Interviewer: The target is a carrier domain-containing protein from Methanosarcinaceae: MEQVRDNILDYLKENSFMEREAVLGDNDSLTQNGIMDSIGLLELIDYICETYSIEIPEEMLTPENFDSLEGITTLINRLAK

The starting minibinder is: SILAAMSPEERERAFEAIVDRHAKRLLRIAKAEGLSGGSPELRRIKRSKLEAIERWFPEIDPAEVEAAFDARVEELEAQ

Here is the predicted structure of the unmutated complex.
């Protein structure tokens, strides 16, 4: 859980989606806070699929699942078994 | 779904972004492992990345995906 969260934060900062000094709460919306648009979300999902060796069904590719650190970490832990 | 909501213009930009991400990743791996463009290991990694892109964009001809990927790699190497 914490490792997945930190990996996602590192990704966002390394790829210039947010400032290194920026703070992001676990339930803060990535899109409403201007961190990502829909293209950026797809890039993030692609990174996640590669990093955790998972396949995410298209019906699970929703903002509700991928628009916050909490949603992302929950889904990854569920799919990665 | 995020994919279904994308306009054709957004799909095109997403394709460019995903190609860019994988091209940068290939070059980073090549540098870290000391691999040349002709090595079997780098070709296998390139194929894996092309397959990932094709999964996101099944509407695009695989030959076109590879051409776009190769063009992006060339651009990055020139920087």
């Amino acid at each position: 859980m914490e490792q997945v969260r930190d990996n996602i934060l590192d990704y966002l900062k390394e790829n210039s989606f947010m400032e290194r000094e920026a703070v992001l709460g676990d339930n803060d919306s990535l899109t409403q806070n201007g961190i990502m648009d829909s293209i950026g979300l797809l890039e993030l999902i692609d990174y996640i699929c590669e990093t955790y060796s998972i396949e995410i069904p298209e019906e699970m590719l929703t903002p509700e699942n991928f628009d916050s650190l909490e949603g992302i970490t929950t889904l990854i832990n569920r799919l990665a078994k | 779904s995020i994919l279904a909501a994308m306009s054709p213009e957004e799909r095109e930009r997403a394709f460019e972004a995903i190609v860019d991400r994988h091209a940068k990743r290939l070059l980073r791996i090549a540098k870290a492992e000391g691999l040349s463009g002709g090595s079997p290991e780098l070709r296998r990694i390139k194929r894996s990345k092309l397959e990932a892109i094709e999964r996101w964009f099944p509407e695009i001809d695989p030959a076109e995906v590879e051409a776009a990927f190769d063009a992006r790699v060339e651009e990055l190497e020139a920087q």

Designer: All structures and outcomes here are computed predictions, untested by experiment.

Interviewer: The first mutant is W56Y. Trp56, in the binder's second helix, lies against the target's Leu42, Ile45 and Leu61 and hydrogen-bonds to its Asp46. Will tyrosine let the binder engage more strongly?

Designer: No, far less strongly, by prediction, so the starting design remains the reference for comparison. Tyrosine touches only target Leu42 and Asp46, without the hydrogen bond, and binder Arg21 loses its salt bridge to target Glu50. The larger indole probably covers this hydrophobic patch while placing its NH beside the acid.

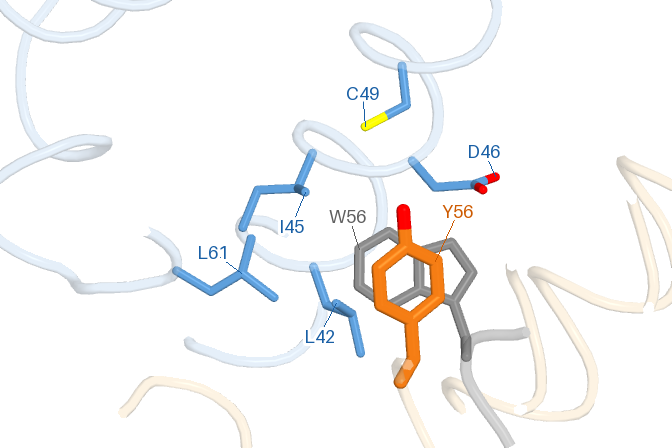
W56Y near target Leu42, Ile45, Asp46 and Leu61, with the old side chain gray, the new one orange and target residues blue. These views use one predicted model apiece and draw its polar contacts as dashes; the discussion ignores those that don't recur across predictions.

Interviewer: Ile2, in the binder's opening loop, contacts target Leu41, Leu61, Thr62 and Pro63, with a backbone hydrogen bond to Leu61. Which binds more strongly, I2L or the reference?

Designer: Neither; their predicted binding looks about equivalent, and Ile2 stays. Leucine keeps the backbone bond but shifts to target Ser38, Leu41 and Leu42, apparently trading one set of contacts for a comparable one.

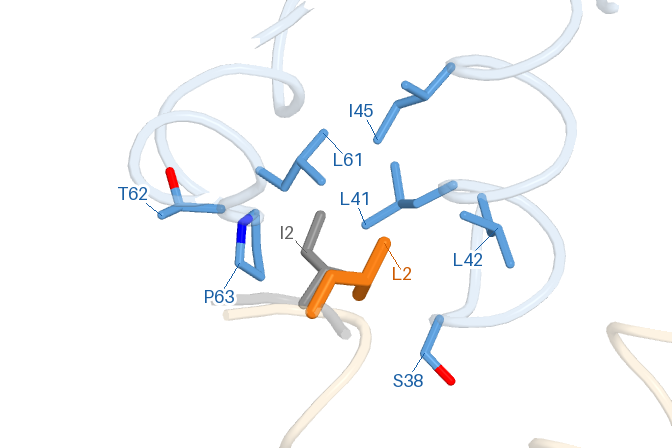
I2L among target Ser38, Leu41, Leu42, Leu61 and Pro63.

Interviewer: How does I2T, replacing that same isoleucine, fare against the reference?

Designer: It fares far worse in the prediction, with no reliable placement on the target. Threonine is branched like isoleucine but smaller and polar, so this spot likely needs the hydrophobic bulk that isoleucine and leucine share.

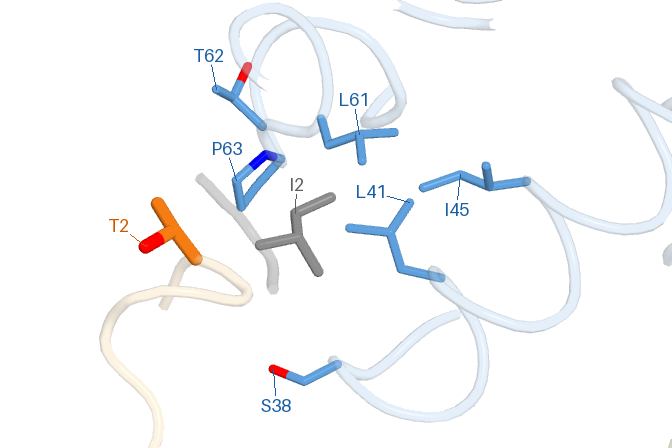
I2T beside target Leu41, Leu61, Thr62 and Pro63.

Interviewer: Binder Leu3 rests against target Leu42, Glu58 and Leu61. Does L3P tend to improve or spoil binding?

Designer: It tends to improve predicted binding, and this mutant becomes the reference. Proline itself touches only target Leu61, but binder Ser1 gains a hydrogen bond to target Glu58, and binder Ile2 reaches target Phe66. Proline's restricted backbone may hold the loop in a shape that suits its neighbors.

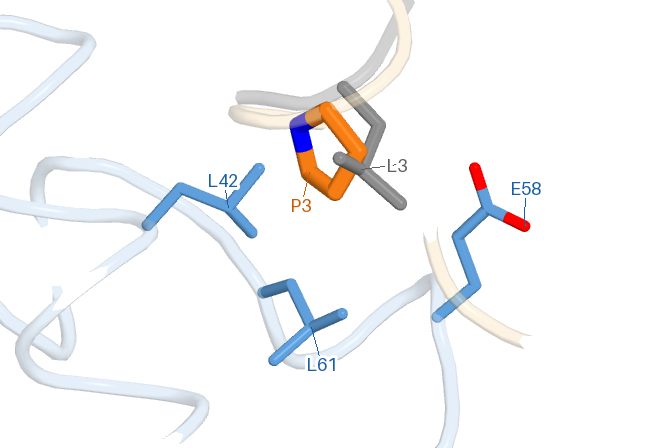
L3P with target Leu42, Glu58 and Leu61.

Interviewer: In the binder's first helix, Ala14 grazes target Ile39 and Leu42, while Arg21 forms salt bridges with target Asp46 and Glu50 and leans on Tyr47. Is A14R+R21K a better binder than the reference?

Designer: No, it is predicted to be far poorer, and its position on the target becomes uncertain. Arginine may crowd the hydrophobic surface, or lysine may lack the reach of the original guanidinium; the effects cannot be separated.

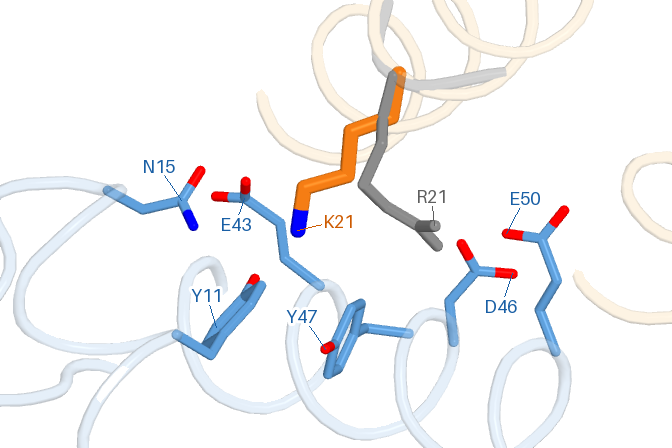
R21K overlaid on the earlier design's pose, near target Asp46, Tyr47 and Glu50.

Interviewer: Binder Pro3 touches target Leu61, while the binder's own Leu42, in its second helix, has no lasting target contact. After P3F+L42I, does it bind more or less avidly?

Designer: Far less avidly, the prediction suggests. Phenylalanine meets target Leu42 and Leu61, but binder Ile2 loses target Leu41 and Phe66, and binder Glu10 loses target Ile39. Removing proline may unsettle the loop, though the new isoleucine, still outside the interface, could disturb the binder's fold.

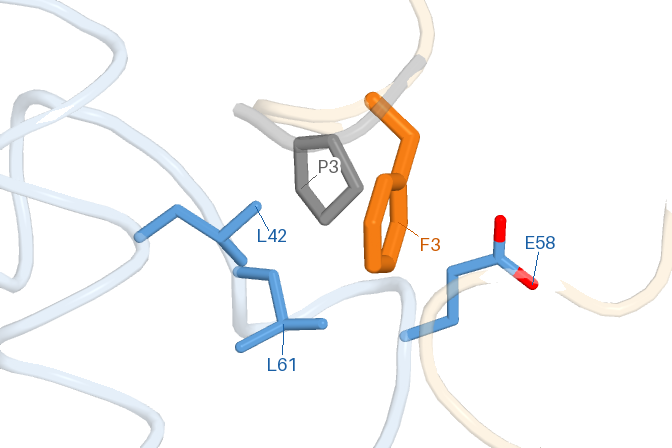
P3F beside target Leu42, Glu58 and Leu61.

Interviewer: In the binder's first helix, Arg13 lies against target Ile39 and His22 hydrogen-bonds to target Asp46. Will R13E+H22D make it engage more strongly?

Designer: No, the expected binding is far weaker, and no dependable complex emerges. Both replacements add negative charge facing an acidic target helix, so repulsion is plausible, although neither is tested alone.

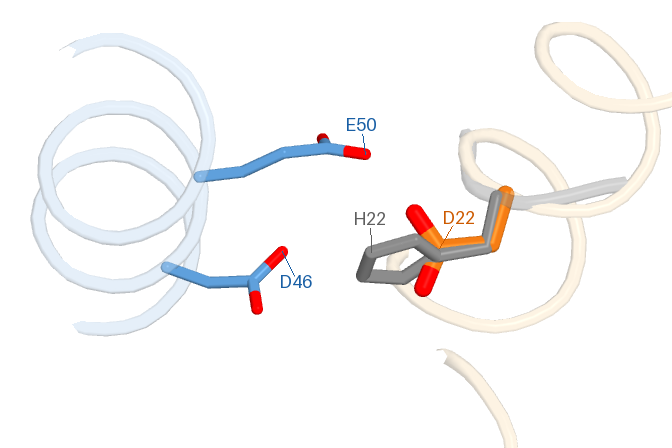
H22D overlaid on the earlier design's pose, with target Asp46 and Glu50.

Interviewer: R21W+H22Y replaces the binder arginine that bridges target Asp46 and Glu50, and the histidine bonded to Asp46. Which binds more strongly, mutant or reference?

Designer: The reference, by a wide predicted margin. The mutant finds no convincing place on the target. Bulky neutral rings cannot supply salt bridges and may also be hard to accommodate here.

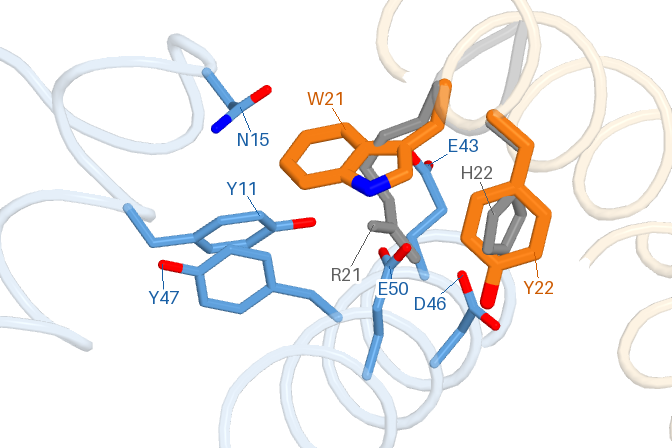
R21W+H22Y overlaid on the earlier design's pose, near target Asp46, Tyr47 and Glu50.

Interviewer: Binder Ala17, also in the first helix, touches target Glu43, and His22 has its bond to target Asp46. How does A17N+H22R fare?

Designer: It fares better in the prediction, and both replacements join Pro3 in the reference. Asparagine adds a hydrogen bond to target Glu43, while arginine forms salt bridges with target Asp46 and Glu50. A hydrogen-bond donor and a positive charge both seem suited to these carboxylates, and either could account for the gain.

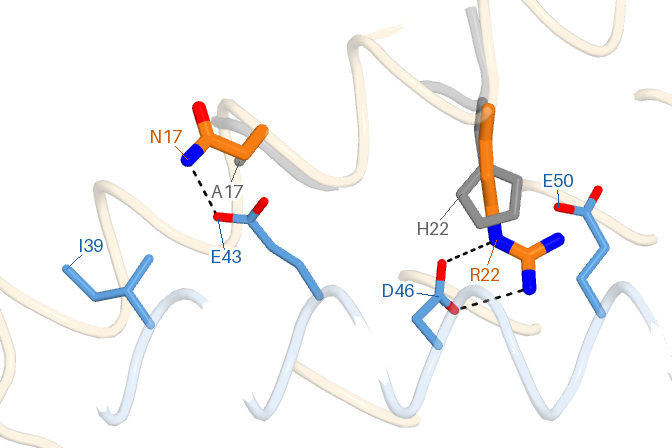
A17N+H22R facing target Glu43, Asp46 and Glu50.

Interviewer: Binder Ile2 now sits among target Leu41, Leu61, Thr62, Pro63 and Phe66, and Ala14 skims target Ile39 and Leu42. Does I2L+A14N tend to improve or spoil binding?

Designer: It is predicted to spoil it badly, leaving the bound arrangement unclear. Since I2L alone was about neutral, I suspect asparagine is too large or polar for its hydrophobic surroundings. That earlier comparison had a different loop, however, so leucine may contribute.

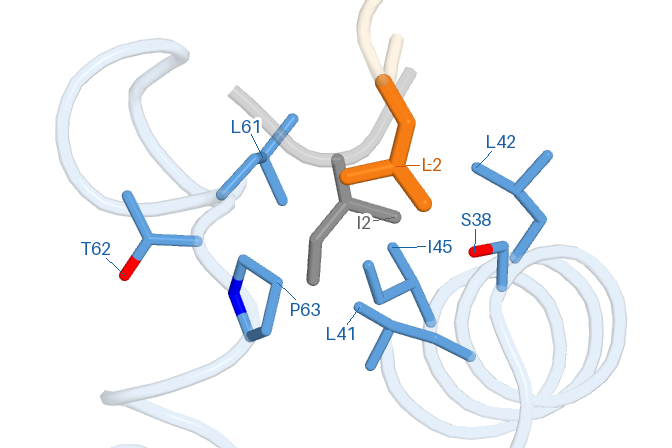
I2L near target Leu41, Leu61, Thr62 and Pro63.

Interviewer: Binder Arg25, in the first helix, only brushes target Glu50, while binder Lys49, in the second, forms a salt bridge with it. Is R25E+K49H a better binder?

Designer: Yes, it is the better binder as modelled, and becomes the reference. The contacts do not explain why: the new glutamate sits near the like charge of target Glu50, histidine hardly reaches that residue, and binder Arg22 loses its salt bridge to it.

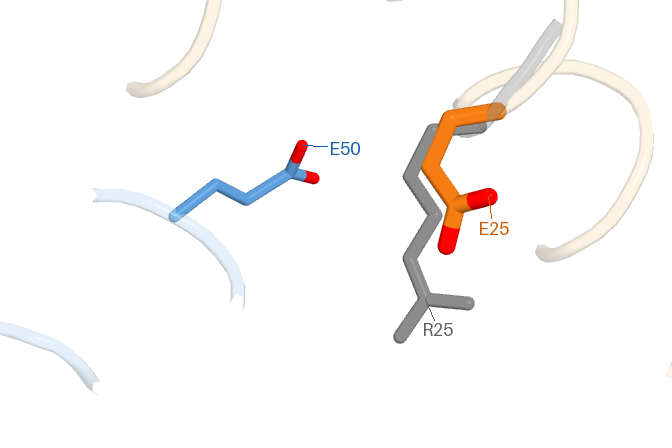
R25E beside target Glu50.

Interviewer: P3M replaces the binder proline resting on target Leu61. Does this mutant bind more or less avidly?

Designer: Less avidly, by prediction. Methionine contacts target Leu42 instead, and binder Ser1 loses its hydrogen bond to target Glu58 and its contact with Leu61, although binder Trp56 gains target Cys49. This single replacement supports the idea that proline organizes the loop.

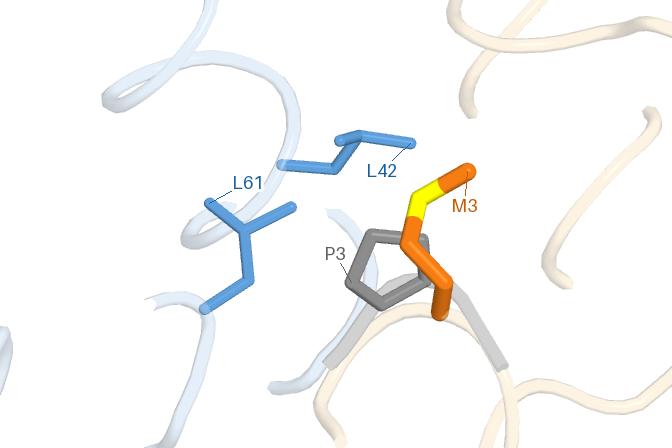
P3M with target Leu42 and Leu61.

Interviewer: Binder Ile2 occupies the patch around target Leu41, Pro63 and Phe66, and binder Asn17 hydrogen-bonds to target Glu43. Will I2Y+N17H strengthen engagement?

Designer: No, computed binding is weaker. Tyrosine keeps the backbone bond to target Leu61 and adds hydrogen bonds to the backbone of target Ser38 and Leu42, but leaves Thr62 and Phe66. Histidine still bonds to target Glu43. Neighboring contacts shift too, with binder Ser1 leaving target Leu61, so the larger ring may displace the loop, though histidine could share the cost.

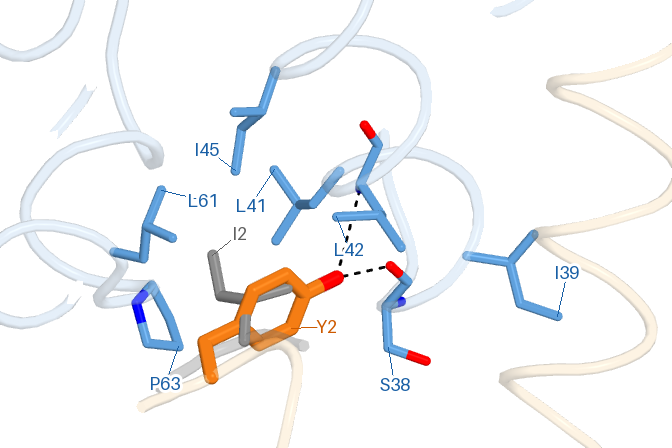
I2Y among target Ser38, Leu41, Leu42, Ile45 and Pro63.

Interviewer: N17S+E25R changes that same asparagine and the binder glutamate near target Glu50. Which binds more strongly, mutant or reference?

Designer: The reference is predicted to bind more strongly. Yet serine keeps a hydrogen bond to target Glu43 and arginine gains a salt bridge to Glu50, so the contacts leave this result unexplained.

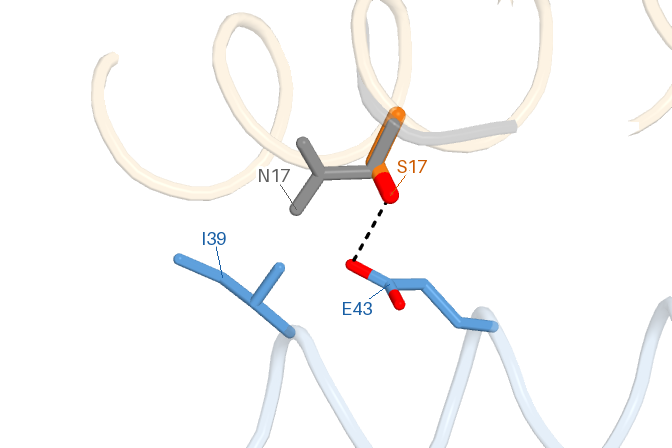
N17S near target Ile39 and Glu43.

Interviewer: Binder Pro3 touches target Leu61, while binder Arg22 pairs with target Asp46 and lies against Glu50. How does P3E+R22E fare?

Designer: It fares far worse as computed, with no trustworthy binding geometry. Reversing the charge beside target Asp46 probably causes repulsion, and losing proline may loosen the loop as well.

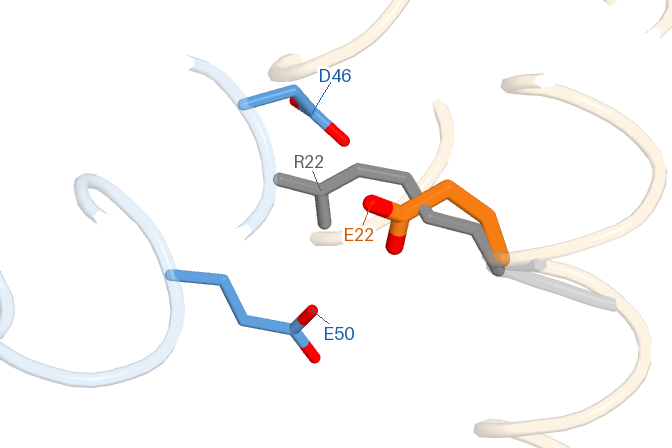
R22E overlaid on the earlier design's pose, beside target Asp46 and Glu50.

Interviewer: Binder Arg21 bridges target Asp46 and Glu50, with binder Glu25 close to the latter. Does R21E+E25L tend to improve or spoil binding?

Designer: It tends to spoil predicted binding severely, and the binder cannot be placed with confidence. Leucine removes a like charge, but that presumably cannot offset putting a carboxylate where arginine paired with the target's acids.

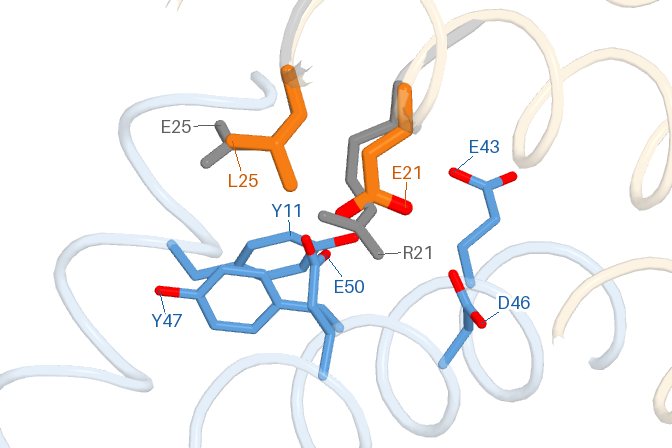
R21E+E25L overlaid on the earlier design's pose, with target Asp46, Tyr47 and Glu50.

Interviewer: Binder Ser1 hydrogen-bonds to target Glu58 and touches Leu61. Is S1M a better binder than the reference?

Designer: No, it is expected to be poorer. Methionine gives up those contacts and rests against target Glu59. A small polar residue seems to fit this end of the loop better.

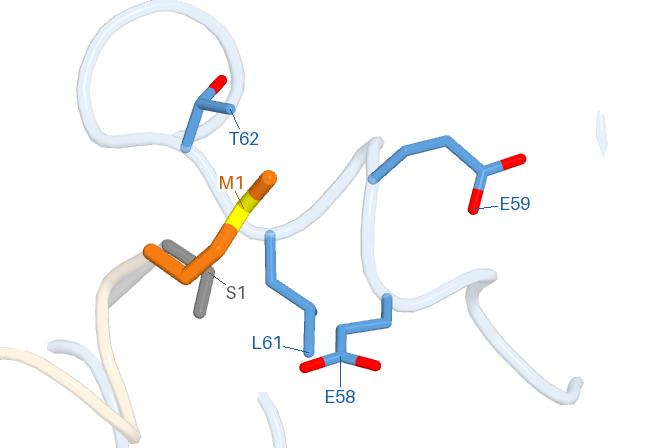
S1M near target Glu58, Glu59 and Leu61.

Interviewer: In the same binder loop, Ala4 lightly contacts target Glu58, and Met6 spans target Ser38, Ile39 and Leu42. After A4Q+M6Y, is binding more or less avid?

Designer: Far less avid, according to the prediction. Glutamine makes no consistent contact, tyrosine retains only target Ser38, and binder Ile18 loses target Leu42. Despite some new contacts elsewhere, a rigid ring may fit this surface less well than flexible methionine, though glutamine's part is unknown.

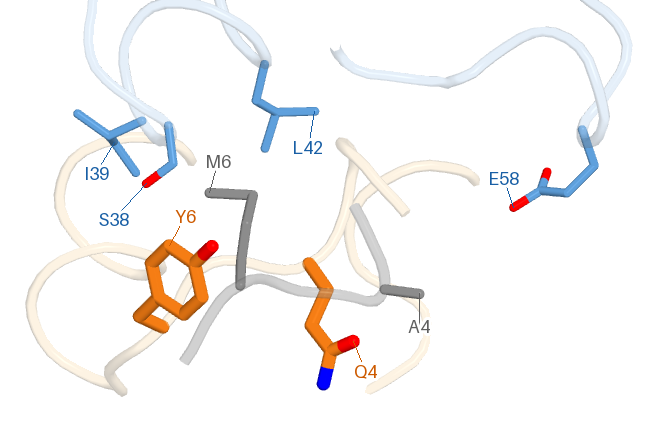
A4Q+M6Y with target Ser38, Ile39, Leu42 and Glu58.

Interviewer: Which design is best overall?

Designer: The one carrying L3P+A17N+H22R+R25E+K49H. It is predicted to bind far better than the start, with a confidently modelled interface: SIPAAMSPEERERAFENIVDRRAKELLRIAKAEGLSGGSPELRRIKRSHLEAIERWFPEIDPAEVEAAFDARVEELEAQ

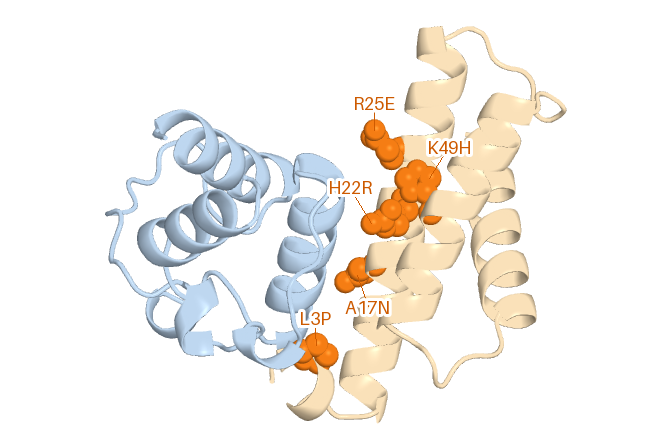
The final complex, with the target pale blue, the binder pale orange and side chains differing from the start as orange spheres.

Interviewer: What does this target want from a binder?

Designer: The predictions favor hydrophobic coverage around target Ile39, Leu41, Leu42 and Leu61. The binder supplies it with a sizeable aliphatic residue at position 2, Met6, Ile18 and Trp56, which also hydrogen-bonds to target Asp46. Small, polar Ser1 and rigid Pro3 appear to seat the binder's loop.

For the target's acidic Glu43, Asp46 and Glu50, they favor a hydrogen-bond donor such as asparagine at binder position 17 and arginines at 21 and 22. Binder Glu25 and His49 are favored as a pair for unclear reasons, so an extra salt bridge is no guarantee of improvement.

In the binder, the predictions argue against methionine at 1 or 3, threonine at 2 and tyrosine at 56. With less certainty, because the replacements come in pairs, they also discourage acids or aromatic rings like tryptophan and tyrosine at 21 and 22, tyrosine at 2 or 6, and larger polar residues in place of Ala14.